Reading side-chain swaps in a helical minibinder

The starting design is a 63-residue minibinder whose three helices lie against a largely helical face of its target, a phosphomevalonate dehydratase small subunit-like domain-containing protein from Thermoprotei.

Target: MVIKYRIRTIVEGDVEGKGLVINQAVSFLGDLDPKNGVLLGKYLVKDLILFIPYGKGSTVGSYVIYGLKKYGNSPKAIVMSSADAVTITGCILADIPLFDGLPIEFFKKERMIERVRIKDNICEVFE

Starting design: QKELDEEEARKLLEQLEEILIRKAGGNEVLIKAVKEFINGLETSEELEFMYEGLKEIVEAERQ

Computed backbone of the complex, before any changes:
Amino acid sequence: MVIKYRIRTIVEGDVEGKGLVINQAVSFLGDLDPKNGVLLGKYLVKDLILFIPYGKGSTVGSYVIYGLKKYGNSPKAIVMSSADAVTITGCILADIPLFDGLPIEFFKKERMIERVRIKDNICEVFE
Amino acid sequence: QKELDEEEARKLLEQLEEILIRKAGGNEVLIKAVKEFINGLETSEELEFMYEGLKEIVEAERQ
């Protein structure tokens, strides 16, 4: 089944790949280890399209996101319900495509998505 | 323990802002986010923590 969502493009990039949906706010400083590419102590984010409802916490989080690029562990993109300045700035520094505008209900269950495609302000979710 | 020079820190933040605004490419959403980020750093103790890392970013982008 495919569901199409209209999203807002914040940092451009057409991407396709597997998705990882997180069902809680993420503190990039506290929850992301950029050197090892590990989110929440358990998910390797490299090359995934990462769905996070929203971020929280310190402005240091932008530097932690930049660390993903520095250590070669970048996700293909980040997609949010509502993006914040810390995440936006981190993605600018790291050249990570960033989108928001997904309904909060999308994030209600933590899960893997076998195929996601993002182009022209449309996020297609195949699950 | 080195105390952060306020003049040097201000110049670093100006350089960082310039780089980020250039990367924003005239996109008003990105420019607004960059200005919020820089303003937040300017008024926080986190700048001392991040200073050397931010210096590293600025130097890398100036090449």

Every structure here is a model, and every binding outcome is predicted from those models rather than measured.

On the binder's first helix, L20 rests against the target's T89, I92 and L93, and K23 also touches I92. From the second helix, L30 meets the target's I10 and I92, A33 and E36 lie over A85, and F37 covers T59, S62 and T89. On the third, E46 hydrogen-bonds to the target's S58 and T59, F49 and M50 touch V60, E56 pairs with K70, and I57 sits among Y63, Y66 and L93.

Each candidate is compared with the parent, the best design so far. Swaps always refer to binder residues.

The first candidate carries L20F, and predicted affinity falls. Leucine lies against the target's T89, I92 and L93, whereas with phenylalanine the binder cannot be placed reliably. The rigid ring may need more room than this spot offers.

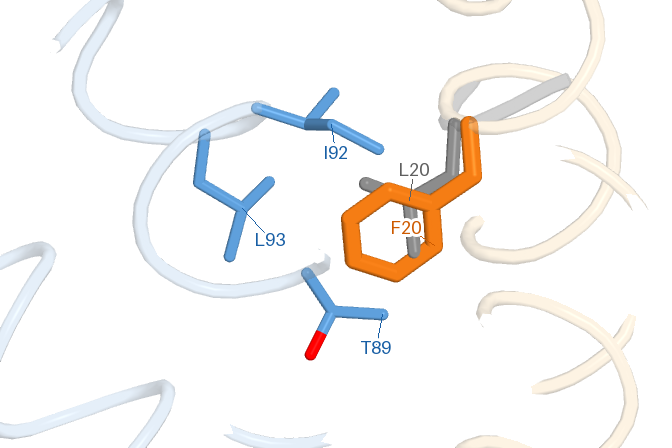
L20F beside the target's T89, I92 and L93, with the old side chain in gray, the new one in orange and target residues in blue. Dashes in these pictures mark polar contacts in a single prediction; the discussion ignores those that don't recur across predictions.

With I19V and I57V together, predicted binding is essentially unchanged. Position 19 has no lasting contact in either form. The shorter V57 keeps the target's Y63 and Y66 but lets go of L93, while binder E61 gains a salt bridge to K69. The loss may be minor or compensated, and the parent stays.

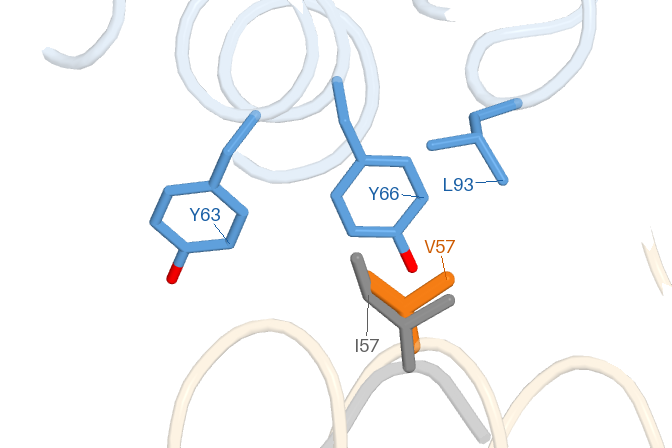
I57V with the target's Y63, Y66 and L93.

Pairing L20H with F37T makes predicted affinity fall steeply. No dependable complex emerges. Histidine brings a polar ring to a mostly nonpolar patch, and threonine is much smaller than the phenylalanine that spans the target's T59, S62 and T89. Either could be responsible.

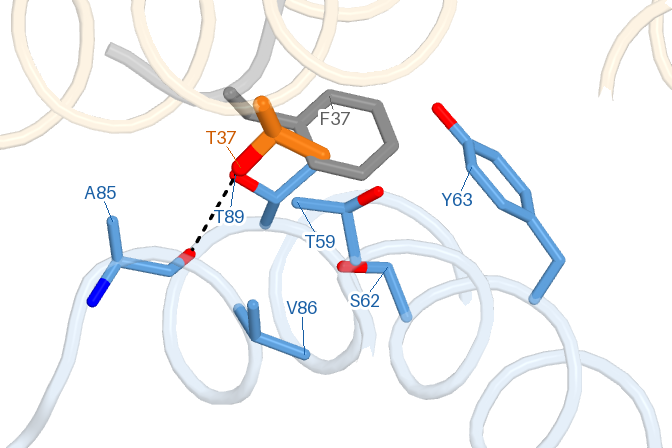
F37T among the target's T59, S62, Y63, A85, V86 and T89.

Next come L20N and E46T, and predicted binding is greatly reduced. Again the binder's position is uncertain. Burying asparagine's amide against the target's I92 and L93 would be costly, and threonine may be too short to replace glutamate's hydrogen bonds to S58 and T59. The two effects cannot be separated.

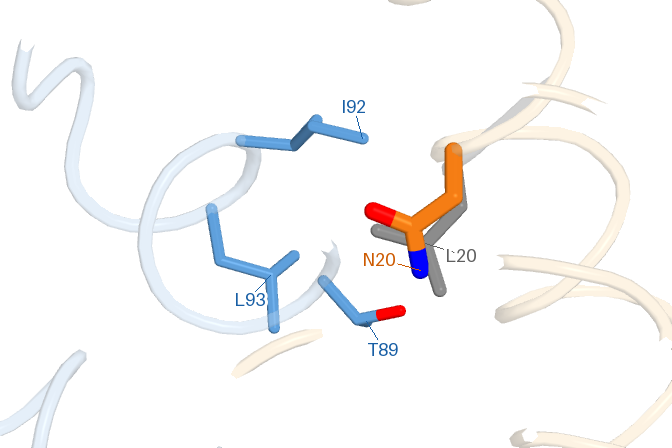
L20N near the target's T89, I92 and L93.

When K23R accompanies I57K, predicted affinity falls. R23 still touches the target's I92, both new residues form salt bridges with D95, and K57 hydrogen-bonds to the backbone of L93. However, position 57 leaves Y63 and Y66, and binder F37, E46 and M50 lose contacts with T59, S58 and V60 respectively. The new charge pairs apparently do not repay what is given up.

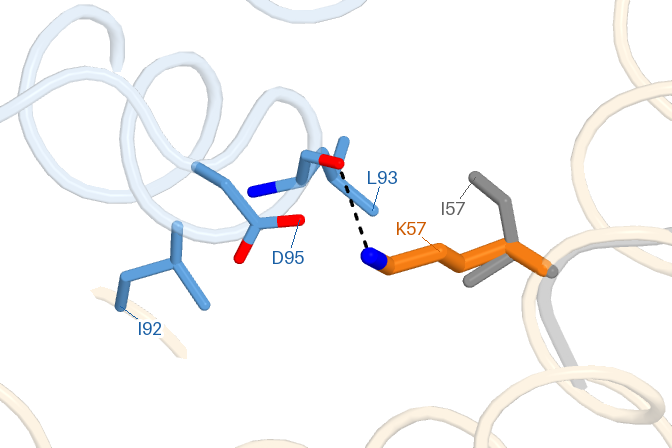
I57K with the target's I92, L93 and D95, the old binder overlaid on the new pose.

L20M leaves predicted binding about the same. Methionine keeps the target's T89 and L93, though not I92. Being nonpolar, unbranched and flexible, it can probably adapt to the space that leucine occupies. The swap is not kept.

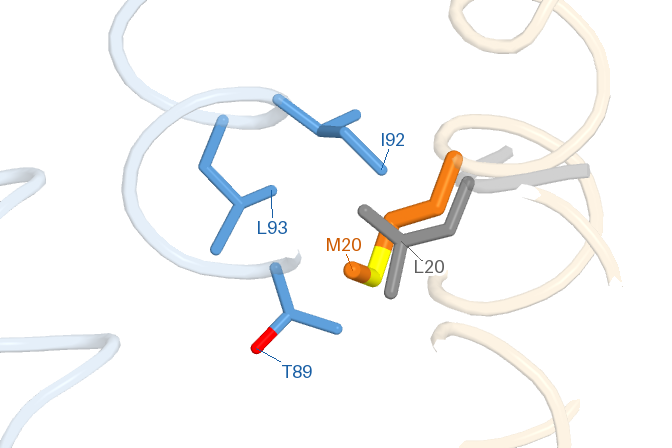
L20M against the target's T89, I92 and L93.

For M50Y, on the third helix, predicted binding is effectively unchanged. Tyrosine retains the target's V60 and Y63 and also reaches the target's L29, while binder L54 picks up Y63. Meanwhile E46 loses a hydrogen bond to T59 and F49 leaves V60. Gains and losses seem to cancel, and methionine remains.

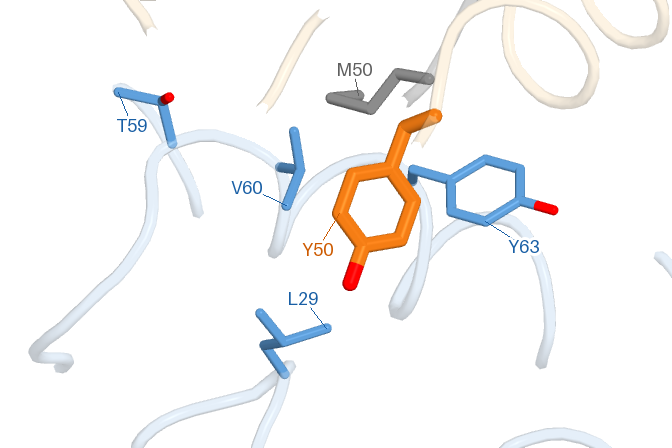
M50Y with the target's L29, T59, V60 and Y63.

The candidate with L20W has reduced predicted binding. Leucine's contacts with the target's T89, I92 and L93 give way to an unresolved placement. Tryptophan is the largest side chain, so crowding is a reasonable inference, as it is for phenylalanine.

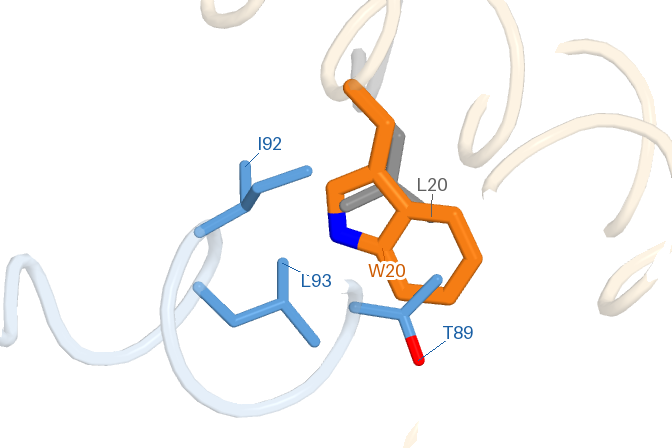
L20W beside the target's T89, I92 and L93.

After L20I, predicted affinity falls. Isoleucine keeps the target's I92 and L93 but misses T89, and binder E61 gains a salt bridge to K69. Because isoleucine and leucine are the same size, shape is the likelier issue: a branch next to the backbone may fit awkwardly between helices.

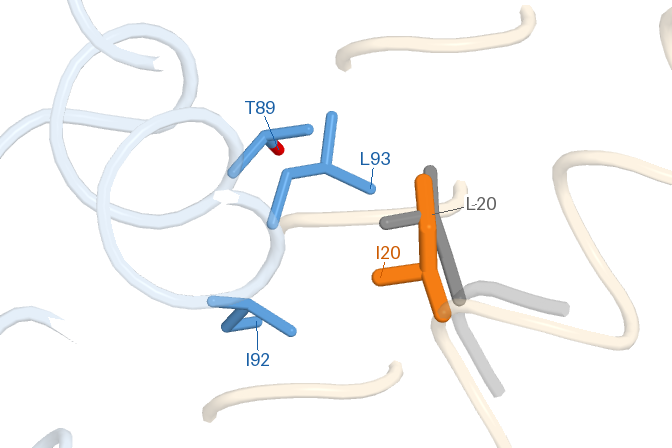
L20I with the target's T89, I92 and L93.

Combining L30A with A60E raises predicted affinity sharply. Where leucine presses on the target's I10 and I92, alanine only grazes them and I88. Nearby, binder N27 now hydrogen-bonds to the backbone of T9, and V29 settles against R8 and I10. Position 60 has no persistent contact before or after. A smaller residue 30 may let the start of the second helix approach the target's strand, although the credit belongs to the pair. This candidate becomes the parent.

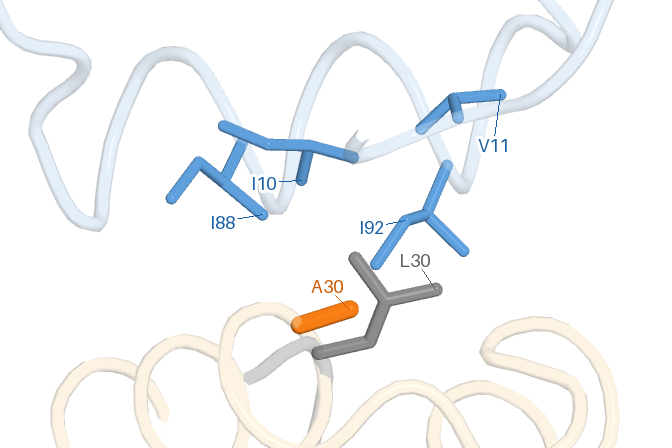
L30A near the target's I10, V11, I88 and I92.

On this parent, L20F greatly reduces predicted binding. Leucine here touches the target's I92 and L93, while phenylalanine touches T89 and L93. The exchange alone hardly explains so large a drop, but the result again suggests that a ring fits poorly.

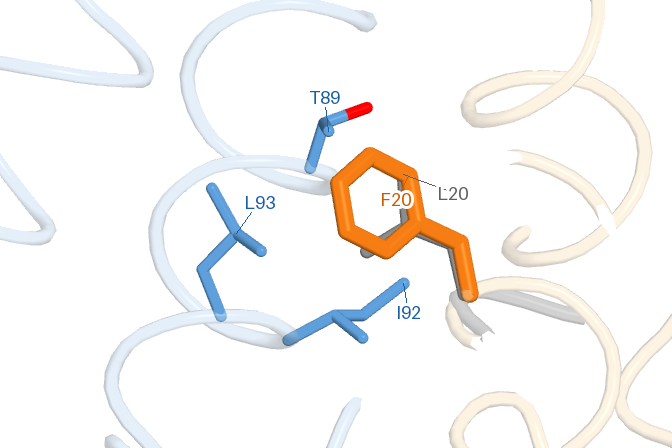
L20F among the target's T89, I92 and L93.

With A30L and M50V, predicted affinity falls. V50 keeps methionine's partners, the target's V60 and Y63, and binder L41 gains T59. The restored leucine regains I10 and I92, but the binder loses the N27 hydrogen bond to T9, the V29 contact with R8 and a salt bridge from K23 to D95. This supports the idea that leucine holds the binder off the strand, though M50V may contribute to the decline.

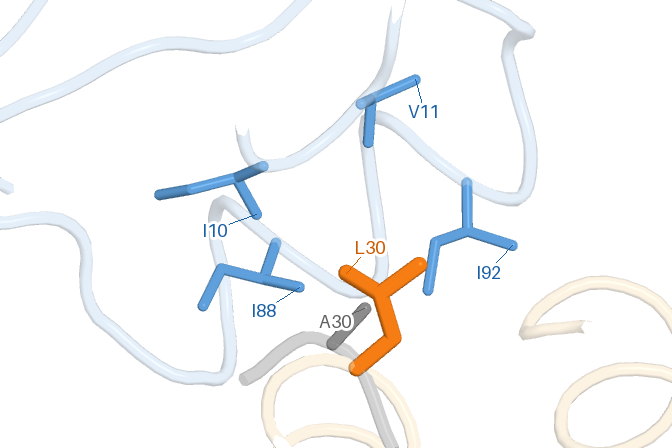
A30L with the target's I10, V11, I88 and I92.

F49Y makes no appreciable difference to predicted binding. Both rings lie on the target's V60, and the added hydroxyl finds no target partner. The parent keeps phenylalanine.

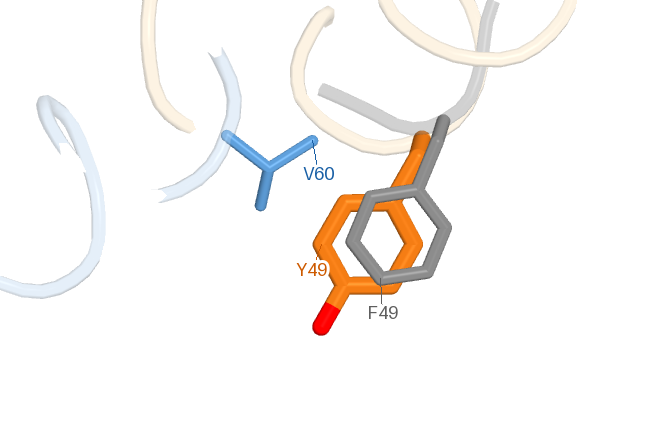
F49Y next to the target's V60.

The next candidate carries L20A, and predicted binding is improved. Alanine only brushes the target's I92 and L93, which leucine contacts fully, but binder L16 and K23 now both reach L93. There are apparent costs: K23 comes near the like-charged K69, E46 leaves V60, and M50 leaves Y63. Removing bulk plausibly lets the first helix sit closer, so that neighbors take over the packing. L20A is carried forward.

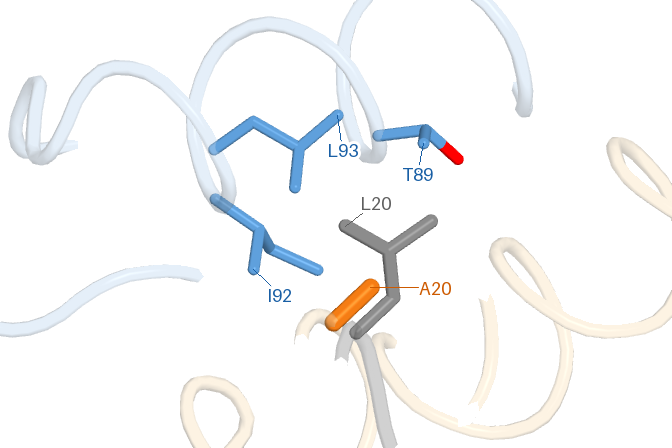
L20A facing the target's T89, I92 and L93.

Under K2R and V29I, predicted binding is practically unchanged. Residue 2 makes no regular contact either way. I29 stays on the target's R8 but loses I10, so the extra carbon brings no evident benefit. Neither swap is retained.

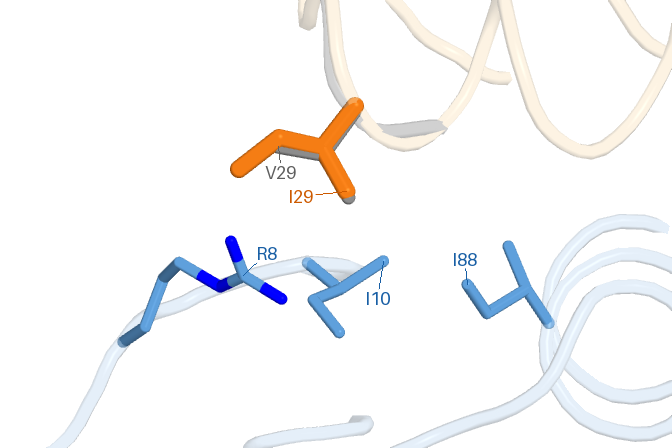
V29I near the target's R8, I10 and I88.

Predicted affinity rises with G40Q and E45P. Glycine has no stable contact, and glutamine only skims the target's T59, A85 and V86. Position 45 stays off the interface, while its neighbor E46 regains V60. These small changes explain little. Glutamine favors a helix more than glycine does, and proline can suit a helix's first turn, so the benefit may come from the binder's own shape. Both swaps enter the parent.

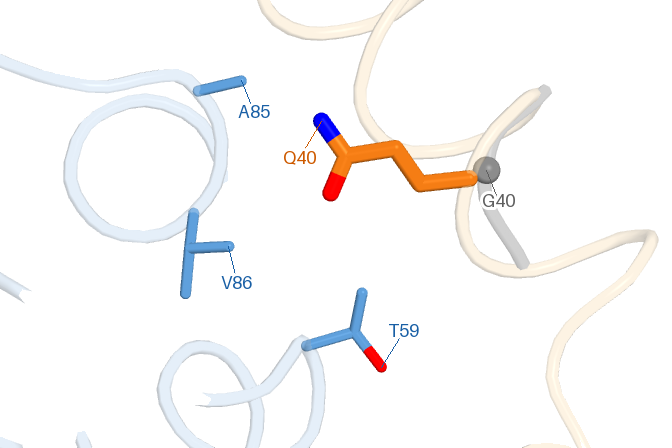
G40Q beside the target's T59, A85 and V86.

M50R together with I57L sends predicted affinity far down. R50 keeps the target's V60 but loses T59, and L57 keeps Y66 and L93 but loses Y63. Binder Q40 gains packing on T59, yet E46 loses hydrogen bonds to S58 and T59, and E56 no longer lies against K70. A charge beside nonpolar V60, a differently branched residue 57, or both may unseat the third helix.

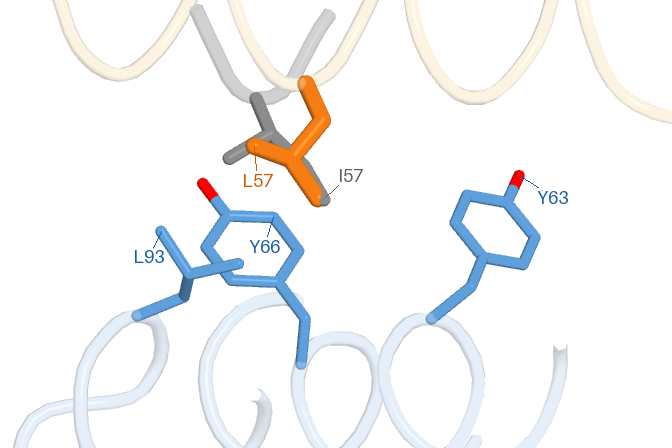
I57L with the target's Y63, Y66 and L93.

With K23V and V29Q, predicted binding is strongly reduced. Q29 keeps the target's R8 and I10 and adds hydrogen bonds to R8 and D100. V23 still touches I92 and escapes the repulsion from K69, but it loses L93 and the D95 salt bridge. Further away, E56 and E61 stop packing against K70 and Y66. Losing lysine's reach is a plausible cause, though the cost of confining a polar glutamine could also matter.

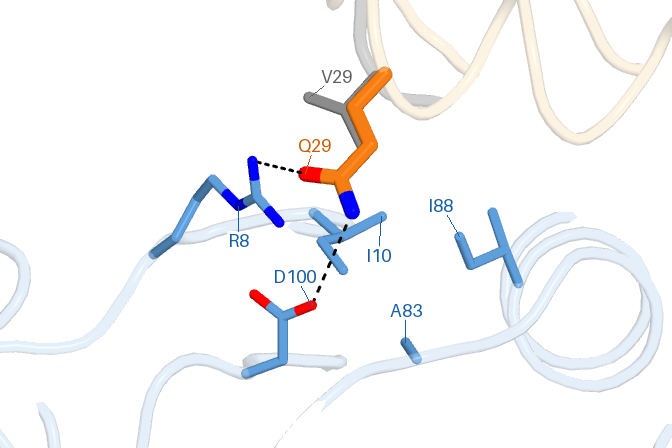
V29Q among the target's R8, I10, A83, I88 and D100.

The best design overall is the parent carrying L20A, L30A, G40Q, E45P and A60E. Its predicted binding is greatly improved over the start, and its interface is modeled with confidence. In this complex, binder E60 and E61 both hydrogen-bond to the target's Y66, and E61 forms a salt bridge with K69.

Final design: QKELDEEEARKLLEQLEEIAIRKAGGNEVAIKAVKEFINQLETSPELEFMYEGLKEIVEEERQ

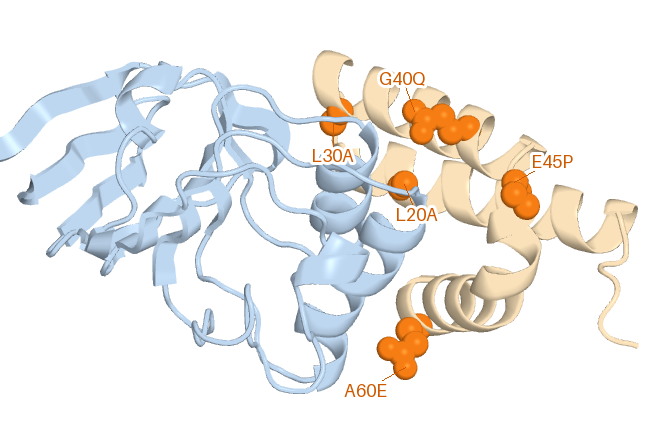
The whole final complex, with the target in pale blue, the binder in pale orange and the side chains that differ from the start as orange spheres.

For this target, the predictions favor small side chains facing the helix that carries I88, I92 and L93. Alanine is the best residue tried at binder position 20, where leucine and methionine are tolerated and rings and isoleucine fare worse. Alanine also appears preferable at 30, though it is only tested alongside other swaps. Around these, binder L16 packs on L93, V29 on R8 and I10, and A33 on A85 and I88, while N27 binds the backbone of T9.

Elsewhere, the favored designs keep larger nonpolar residues: F37 over the target's T59, S62, V86 and T89, methionine or tyrosine at 50 against V60, and isoleucine or valine at 57 against Y63 and Y66. They also keep long charged residues, with E46 at the target's S58 and T59, K23 at D95, E56 at K70 and E61 at K69. On the evidence of paired swaps, the predictions disfavor shortening 23, 37 or 46, making 20 polar, and placing a positive charge at 50 or 57. Added salt bridges and hydrogen bonds are no assurance of better predicted binding when existing packing is lost with them.